# Designing a nanobody against cytochrome c oxidase subunit II

Our target is bacterial cytochrome c oxidase subunit II: MKRRAFLALLVASAAWADEPAPRVIPISARKFEFSPAELELKLGEPVVLELTTEDVHMGFDAPALGLHADILPGRVARVPFTPDKPGSFEFACDVFCGSGHEEMSGVIKVRS

Our starting nanobody, numbered sequentially along its chain, is: EVQLVESGGGLVQAGGSLRLSCVASGINISNNIMAWYRQPPGNERDWVATIKGDLTVYADSVKGRFTVSRDNAKNTLYLQMNSLEPEDTATYYCWDVTNKIWGQGTLVTVSS

A model of the two together, with the target as the first chain:
């Protein structure tokens, strides 16, 4: 449960601080790459991936992390996520976008 | 058996219009993300349009001329193509993005 008491309880109630606001990580997709193609996260760090495409309908799929989104031109896909295991986890475009599609990937590194 | 079957292609003069249909059988497409792609002669398949719920998005090259829609009662996806140009000549495919299923394609030829 998120606690919103900080504004109702003066600054001294900071000892009850809510979870920190998630780090927003923009990821841009284009034929045939993600930018950035490598993310480094901390275990337990809440993030929001903000995915956009520069050209066509694209996908974002990181199956080992249970993450999926469709990235539509002119819109932002927001994927909230808090890593719960350390390691390196591949993500890829899972919507056909052309001849370089099968090599369009990146990695999420989660350190302890 | 799951199938997507396109129809409505043919020969048309520049400036003309066609409506393509994609009839689904063996699956219900009413809640799926659906797309149109086209493959010009000698080229790879290119994204044309996507429909997700009531949201429609289009490639820049067709925006304002093409309209994607669906009729859930008929389990059918449509592409209305207006102001056709010779560069629109291609085999048009419907794509069930959710289930990763391609249709068979329908050829559109636009003559000058």
């Amino acid at each position: 449960m998120k606690r919103r008491a900080f504004l109702a309880l003066l600054v001294a109630s900071a000892a009850w601080a809510d979870e920190p606001a998630p780090r927003v990580i923009p990821i841009s997709a284009r034929k045939f790459e993600f930018s950035p193609a490598e993310l480094e996260l901390k275990l337990g760090e809440p993030v929001v991936l903000e995915l956009t495409t520069e050209d066509v309908h694209m996908g974002f799929d990181a199956p080992a992390l249970g993450l999926h989104a469709d990235i539509l031109p002119g819109r932002v896909a927001r994927v909230p996520f808090t890593p719960d295991k350390p390691g390196s986890f591949e993500f890829a475009c899972d919507v056909f976008c052309g001849s370089g599609h099968e090599e369009m990937s990146g990695v999420i590194k989660v350190r302890s | 058996e799951v199938q997507l079957v396109e129809s409505g292609g043919g020969l048309v003069q520049a400036g003309g219009s066609l409506r393509l249909s994609c009839v689904a059988s063996g699956i219900n497409i009413s809640n799926n993300i659906m797309a149109w792609y086209r493959q010009p002669p000698g080229n790879e398949r290119d994204w044309v349009a996507t429909i997700k719920g009531d949201l429609t998005v289009y490639a820049d090259s067709v925006k304002g001329r093409f309209t994607v829609s669906r009729d859930n009662a008929k389990n059918t996806l449509y592409l209305q193509m207006n102001s056709l140009e010779p560069e629109d000549t291609a085999t048009y495919y419907c794509w069930d993005v959710t289930n990763k299923i391609w249709g068979q394609g329908t050829l559109v030829t636009v003559s000058s």

Every structure and binding effect you will meet here comes from computation, and none has been measured.

## I33E+V57Y

We begin in two of the binder's loops. Ile33 in CDR1 rests against target Asp70, and Val57 in CDR2 against target Leu72. For I33E+V57Y and the target, the prediction is strongly unfavorable. This candidate has no reliable pose. Glutamate may be repelled by the aspartate, or tyrosine may be too large, but we cannot separate the two.

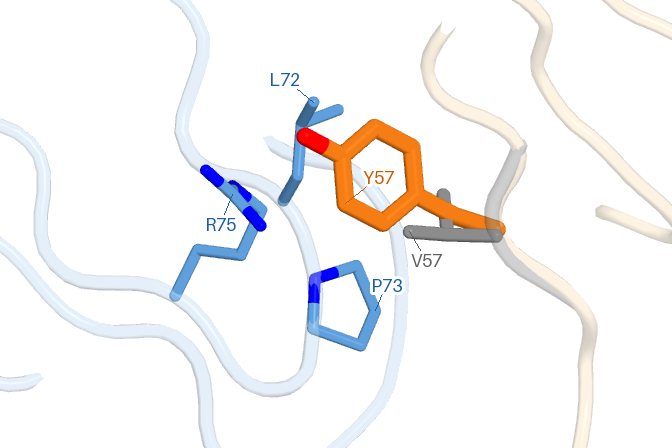
V57Y is laid onto the earlier design's pose near target Leu72, Pro73 and Arg75, with the old side chain gray, the new one orange and the target blue. Each close-up shows one of several predicted models, with close polar atoms joined by dashes; the text counts only contacts that most of the models share.

## I33F+K52R

The starting design remains the current lead. Here Ile33, beside target Asp70, changes along with CDR2's Lys52, which only grazes target Leu72. I33F+K52R in the binder is expected to lower affinity sharply. Again the model cannot place the binder confidently. Both side chains grow, so crowding is one possibility.

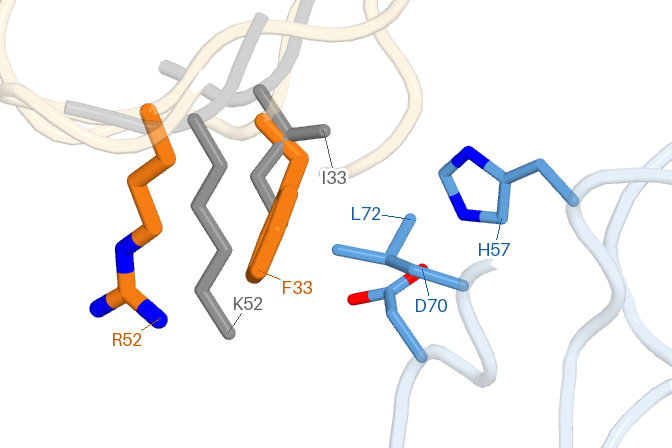
I33F+K52R is shown with target His57, Asp70 and Leu72.

## L55N

Now take a single replacement. The binder's Leu55, in CDR2, lies against target Leu72 and Arg75. Following L55N, the modelled complex shows impaired binding. Asn55 hydrogen-bonds to the arginine but lets go of the leucine, which the binder's Lys52 now contacts. The new bond apparently does not repay the lost nonpolar packing.

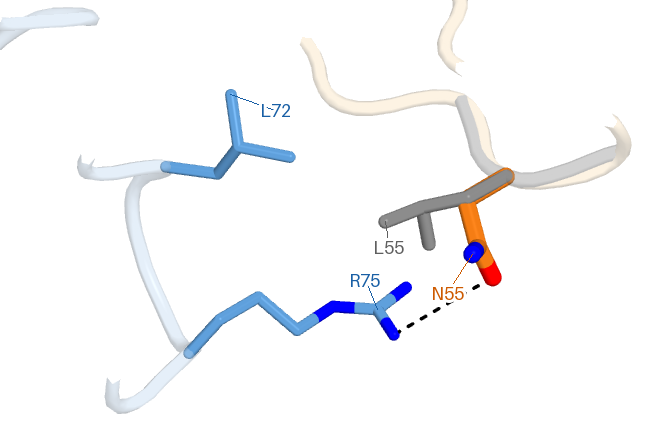
L55N is shown with target Leu72 and Arg75.

## I33L+T50V

This candidate alters Ile33, next to target Asp70, and CDR2's Thr50, which hydrogen-bonds to target His57 and touches both it and target Leu72. I33L+T50V versus the current lead: predicted to be much weaker. No dependable pose emerges. Valine lacks the hydroxyl for that hydrogen bond, and leucine branches differently from isoleucine, so either could matter.

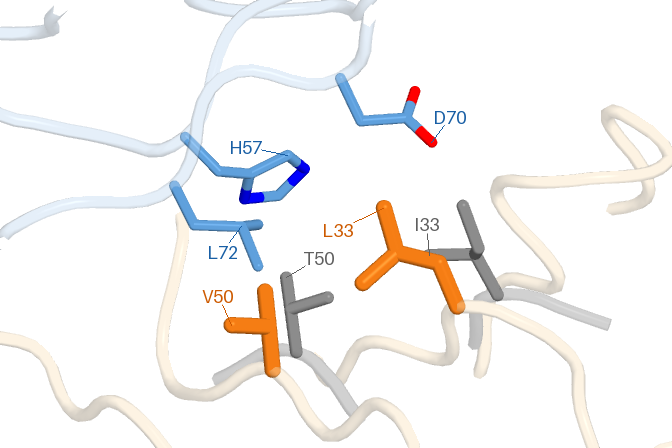
I33L+T50V is shown with target His57, Asp70 and Leu72.

## K52R+L55F

Back in CDR2, Lys52 brushes target Leu72, while Leu55 covers target Leu72 and Arg75. What K52R+L55F does to predicted binding is weaken it. Phe55 keeps both partners, Arg52 merely skims target Asp70 and Leu72, and the binder's Val57 shifts from target Leu72 to Pro73. The contacts offer no clear explanation.

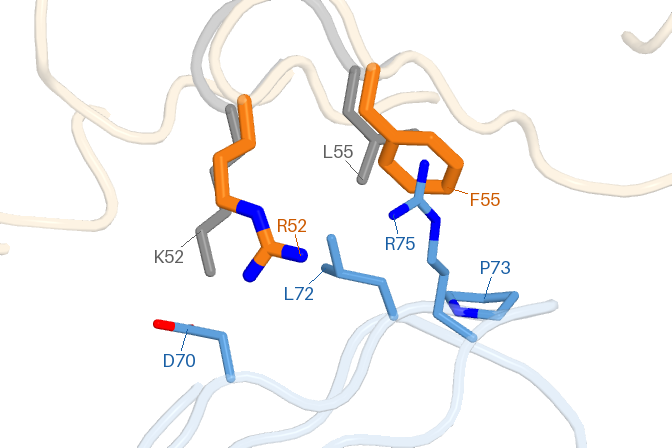
K52R+L55F is shown with target Asp70, Leu72, Pro73 and Arg75.

## K52D+L55Y

Consider the same binder pair, Lys52 at the edge of target Leu72 and Leu55 against target Leu72 and Arg75. The computed effect of K52D+L55Y on target engagement is an improvement, and this becomes the current lead.

Asp52 forms a salt bridge with target Arg75. Tyr55 preserves the leucine's packing and adds a hydrogen bond to the backbone of target Pro73, onto which the binder's Val57 moves from target Leu72. A complementary charge and a ring bearing a hydroxyl both plausibly suit this loop, though we cannot divide the credit.

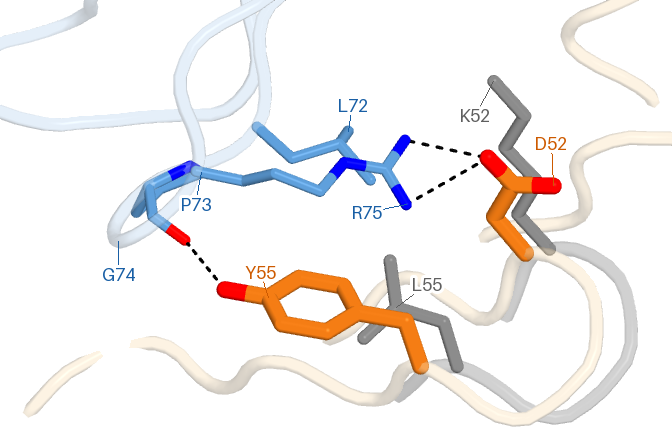
K52D+L55Y is shown with target Leu72, Pro73, Gly74 and Arg75.

## D52Y+Y55L

In the current lead, Asp52 pairs with target Arg75, and Tyr55 engages target Leu72, Pro73 and Arg75. For D52Y+Y55L, the predicted verdict is heavily unfavorable. Tyr52 finds no steady partner. Leu55 still packs but cannot make the backbone hydrogen bond, and the binder's Val57 leaves target Pro73. Losing the polar anchors together probably explains the drop.

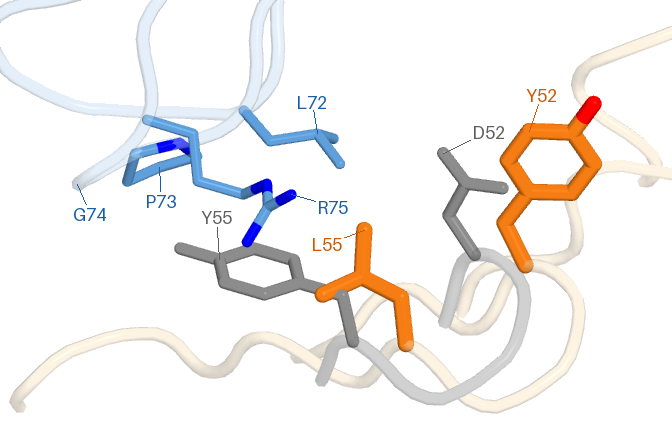
D52Y+Y55L is shown with target Leu72, Pro73, Gly74 and Arg75.

## W95F

Let us turn to CDR3, where the binder's Trp95 has no steady contact with the target. W95F is expected to raise affinity, and we carry it forward. Phe95 has no steady contact either, so the contacts do not explain the gain. Perhaps the smaller ring helps the loop settle.

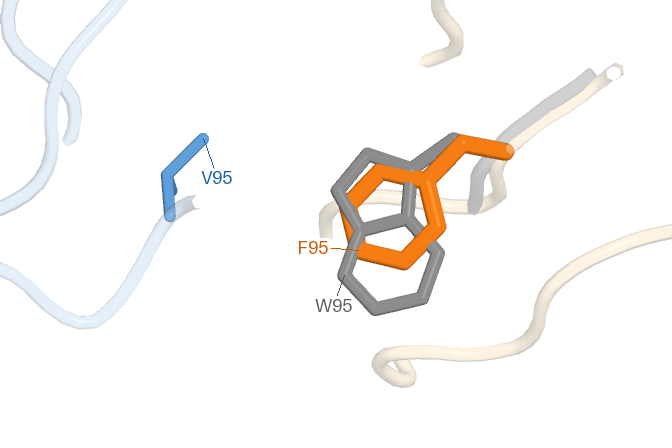
W95F is shown with target Val95.

## N28T+I33V

Both replacements are in CDR1: Asn28 makes no lasting target contact, and Ile33 leans on target Asp70. Following N28T+I33V, the complex shows essentially unchanged predicted binding, so we keep the current lead. Thr28 stays unengaged and Val33 retains the packing. Valine branches close to the backbone, as isoleucine does, which may be what this position needs.

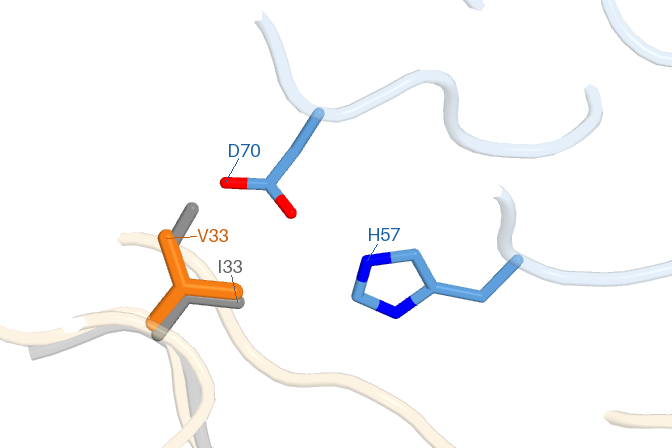
I33V is shown with target His57 and Asp70.

## D52S+Y55S

Here serines replace Asp52, the partner of target Arg75, and Tyr55, which spans target Leu72, Pro73 and Arg75. D52S+Y55S versus the current lead: weaker in the model. Ser55 hydrogen-bonds to the arginine, Ser52 hardly reaches target Leu72, and the binder's Val57 loses target Pro73. Small polar groups seem a poor substitute for a charge and a broad ring.

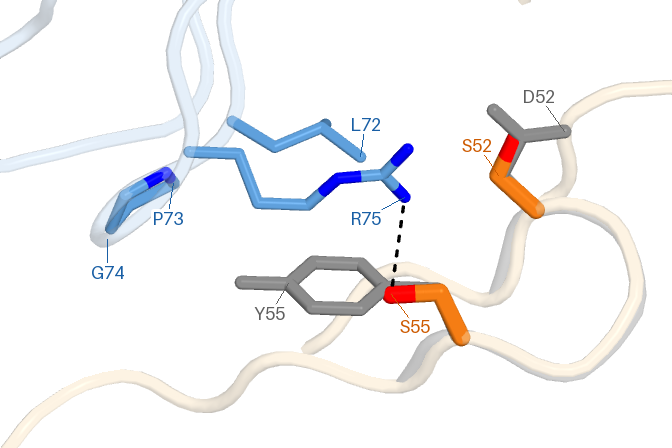
D52S+Y55S is shown with target Leu72, Pro73, Gly74 and Arg75.

## D52N+V97I

The binder's Asp52 holds target Arg75, and its Val97, in CDR3, sits against target His57. What D52N+V97I is predicted to do to binding is weaken it greatly. Ile97 reaches target Val95 as well as the histidine, but neutral Asn52 forms no salt bridge, and the binder's framework Arg45 loses its packing on target Phe96. The missing charge and the added bulk are both suspects.

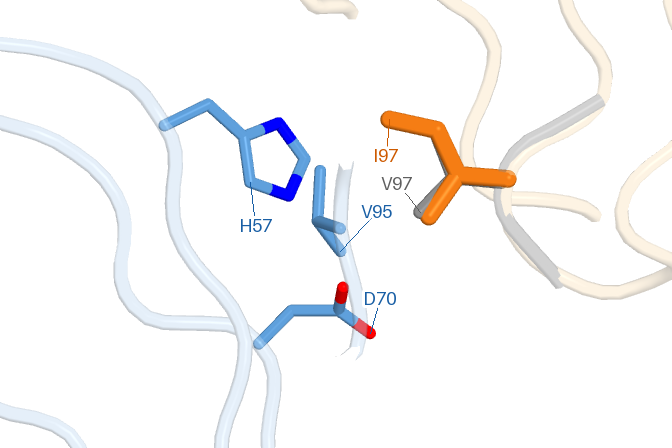
V97I is shown with target His57, Asp70 and Val95.

## K100R

In CDR3, Lys100 both lies against target Asp94 and forms a salt bridge with it. The modelled effect of K100R on target engagement is a reduction. Arg100 keeps the bridge but not the packing. So charge alone seems insufficient, and lysine's slimmer end may fit better.

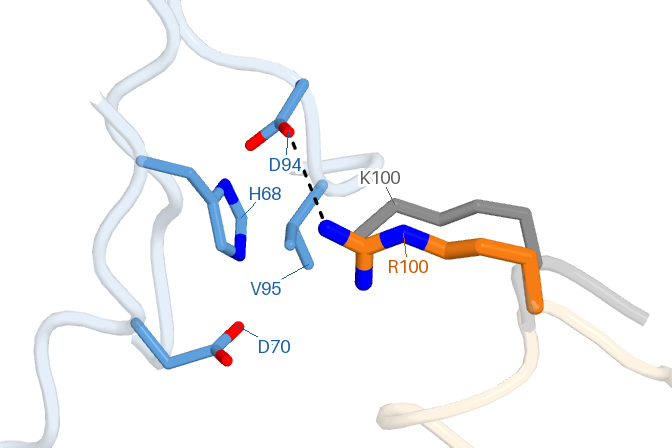
K100R is shown with target His68, Asp70, Asp94 and Val95.

## V57I+V97I

The binder's Val57 touches target Pro73, and its Val97 touches target His57. For V57I+V97I and the target, the forecast is very unfavorable. The pose becomes too uncertain to read. Each replacement adds just one carbon, suggesting that at least one site has little room.

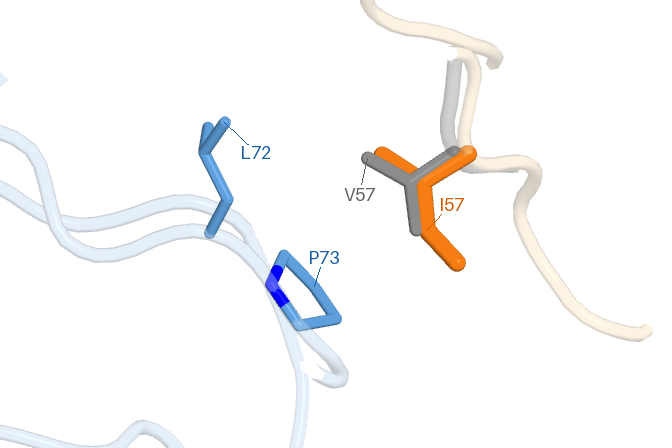
V57I is shown with target Leu72 and Pro73.

## D54E

Asp54 belongs to CDR2 but has no steady target partner. D54E in the binder is expected to leave affinity about intact, and the current lead stands. Glu54 finds no partner either, as you might expect when an acid outside the interface is simply lengthened.

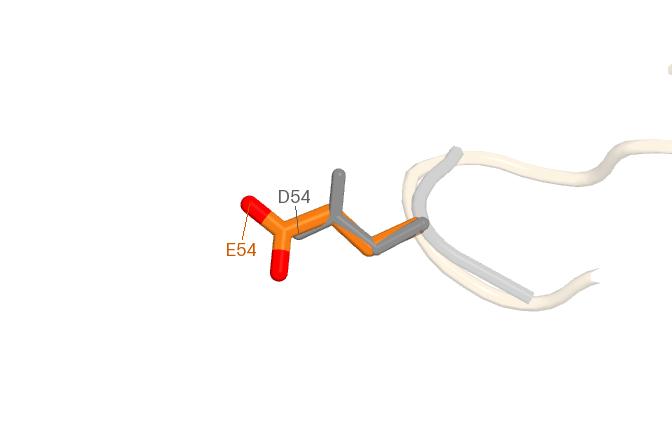
D54E is shown with no target residue near enough to draw.

## I33V+V97S

This candidate changes Ile33, against target Asp70, and Val97, against target His57. Following I33V+V97S, the complex shows improved predicted binding, and it becomes the current lead.

Val33 keeps its contact, while Ser97 hydrogen-bonds to both target His57 and Asp70. A small hydroxyl plausibly suits these polar neighbors better than a hydrocarbon does. I33V made little difference alongside N28T, which points toward the serine, although we never see V97S alone.

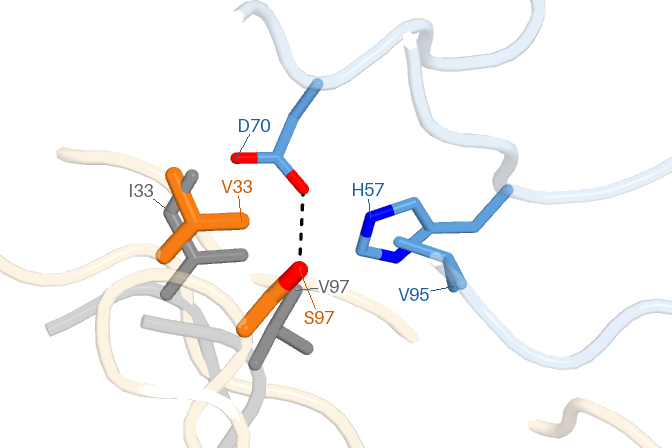
I33V+V97S is shown with target His57, Asp70 and Val95.

## D52L+S97T

The binder's Asp52 bridges to target Arg75, and its Ser97 bonds to target His57 and Asp70. D52L+S97T versus the current lead: far weaker by prediction. Leu52 trades the salt bridge for packing on target Leu72. Thr97 keeps the bond to the aspartate but only presses against the histidine. Each gives up a polar interaction, and both may contribute.

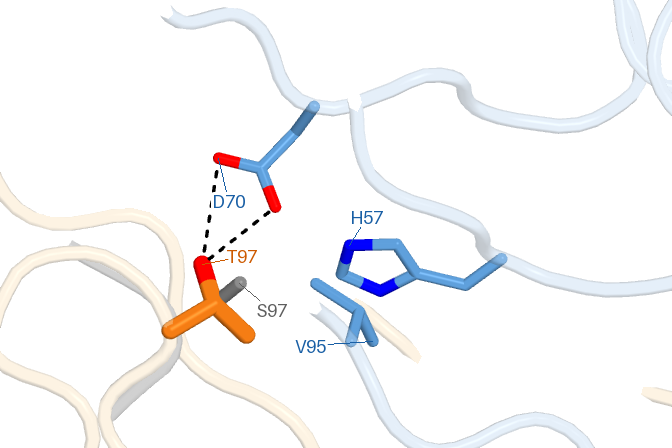
S97T is shown with target His57, Asp70 and Val95.

## A35Q+Y55V

Ala35 in CDR1 scarcely meets target His57, whereas Tyr55 works across target Leu72, Pro73 and Arg75. What A35Q+Y55V does to computed binding is weaken it severely. We get no trustworthy pose. Glutamine may crowd the histidine, while valine lacks tyrosine's reach.

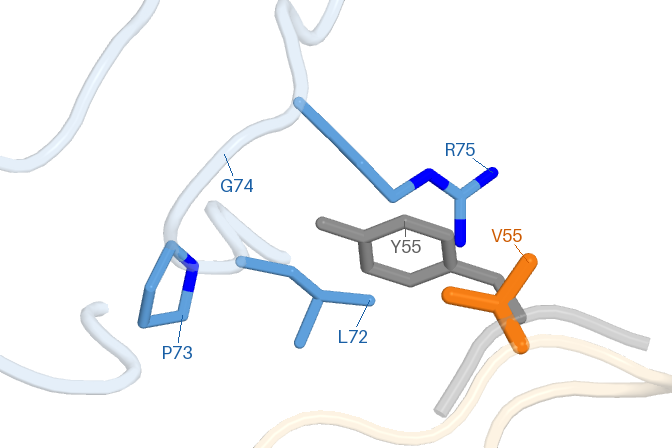
Y55V is shown with target Leu72, Pro73, Gly74 and Arg75.

## Y55L+K100L

Leucines now replace Tyr55, on the target's Leu72 to Arg75 loop, and Lys100, paired with target Asp94. The predicted effect of Y55L+K100L on target engagement is a large reduction. Leu55 retains only target Arg75, Leu100 just skims target Asp94 and Val95, and the binder's Val57 leaves target Pro73. Separate anchors loosen at once, which likely accounts for the size of the loss.

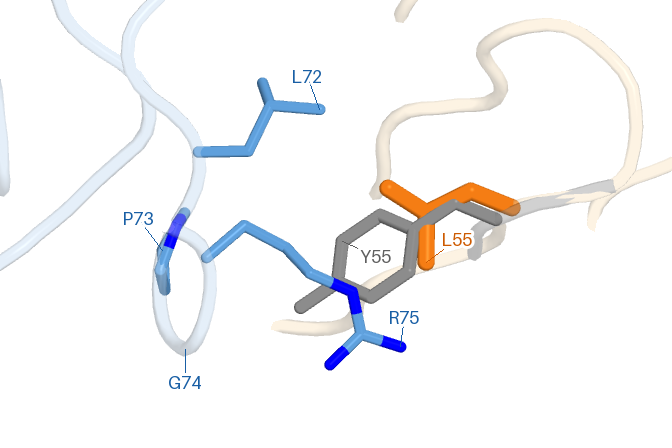
Y55L is shown with target Leu72, Pro73, Gly74 and Arg75.

## A35L+Y55V

Again we have Ala35, just within reach of target His57, and Tyr55, along target Leu72, Pro73 and Arg75. For A35L+Y55V, the prediction is unfavorable. Leu35 packs against the histidine, and Val55 keeps only the arginine. Elsewhere in the binder, Tyr37 gains packing and a backbone hydrogen bond with target Phe96, and Val57 slides from target Pro73 to Leu72. But Asp52 loses its salt bridge, and Ser97 its bond to the histidine. The gains apparently do not cover those losses.

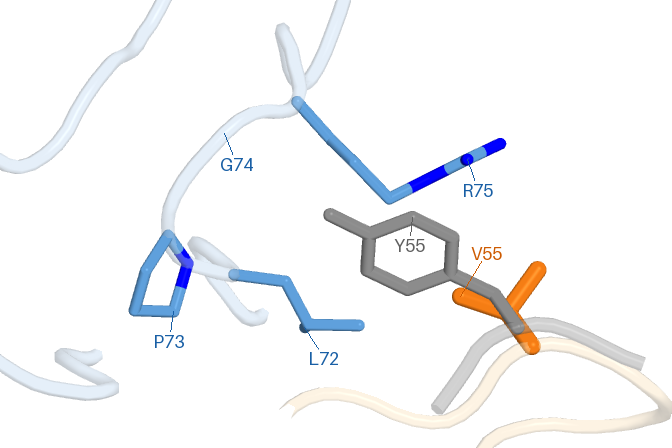
Y55V is shown with target Leu72, Pro73, Gly74 and Arg75.

## What this target wants

The best design carries I33V+K52D+L55Y+W95F+V97S. Its interface is modelled with confidence, and it is predicted to bind far better than the start.

Here is its sequence: EVQLVESGGGLVQAGGSLRLSCVASGINISNNVMAWYRQPPGNERDWVATIDGDYTVYADSVKGRFTVSRDNAKNTLYLQMNSLEPEDTATYYCFDSTNKIWGQGTLVTVSS

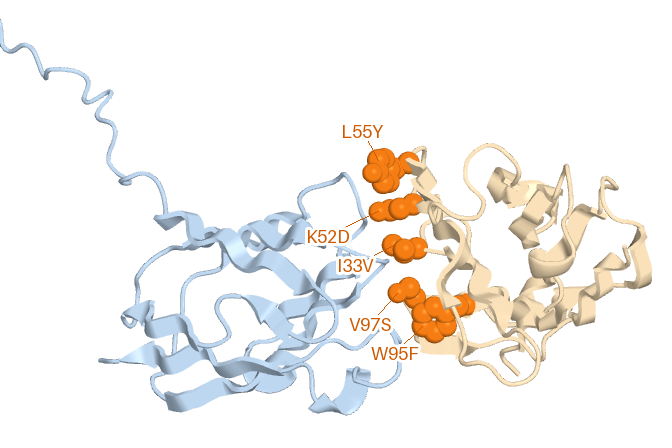
The final complex shows the target in pale blue, the binder in pale orange, and side chains that differ from the start as orange spheres.

At the target's Leu72 to Arg75 loop, the predictions favor an acid at binder position 52 and a tyrosine at 55 that both packs and hydrogen-bonds, with Val57 alongside. Around target His57 and Asp70, they favor small hydroxyl side chains, the binder's Thr50 and Ser97, plus valine or isoleucine at 33. Target Asp94 is better served by lysine than arginine at binder position 100, and phenylalanine is preferred to tryptophan at binder position 95, for unclear reasons.

The binder's framework also contributes, though no candidate changes it: Trp47 lies against target Val56, His57 and Pro73, Arg45 against target Phe96, and Glu44 meets target Gly98 and Ser99.

Finally, the predictions argue against removing the binder's charges at 52 and 100, shrinking its Tyr55, or adding bulk at 33, 35, 57 and 97. Most of those warnings come from paired replacements, so treat them as tendencies.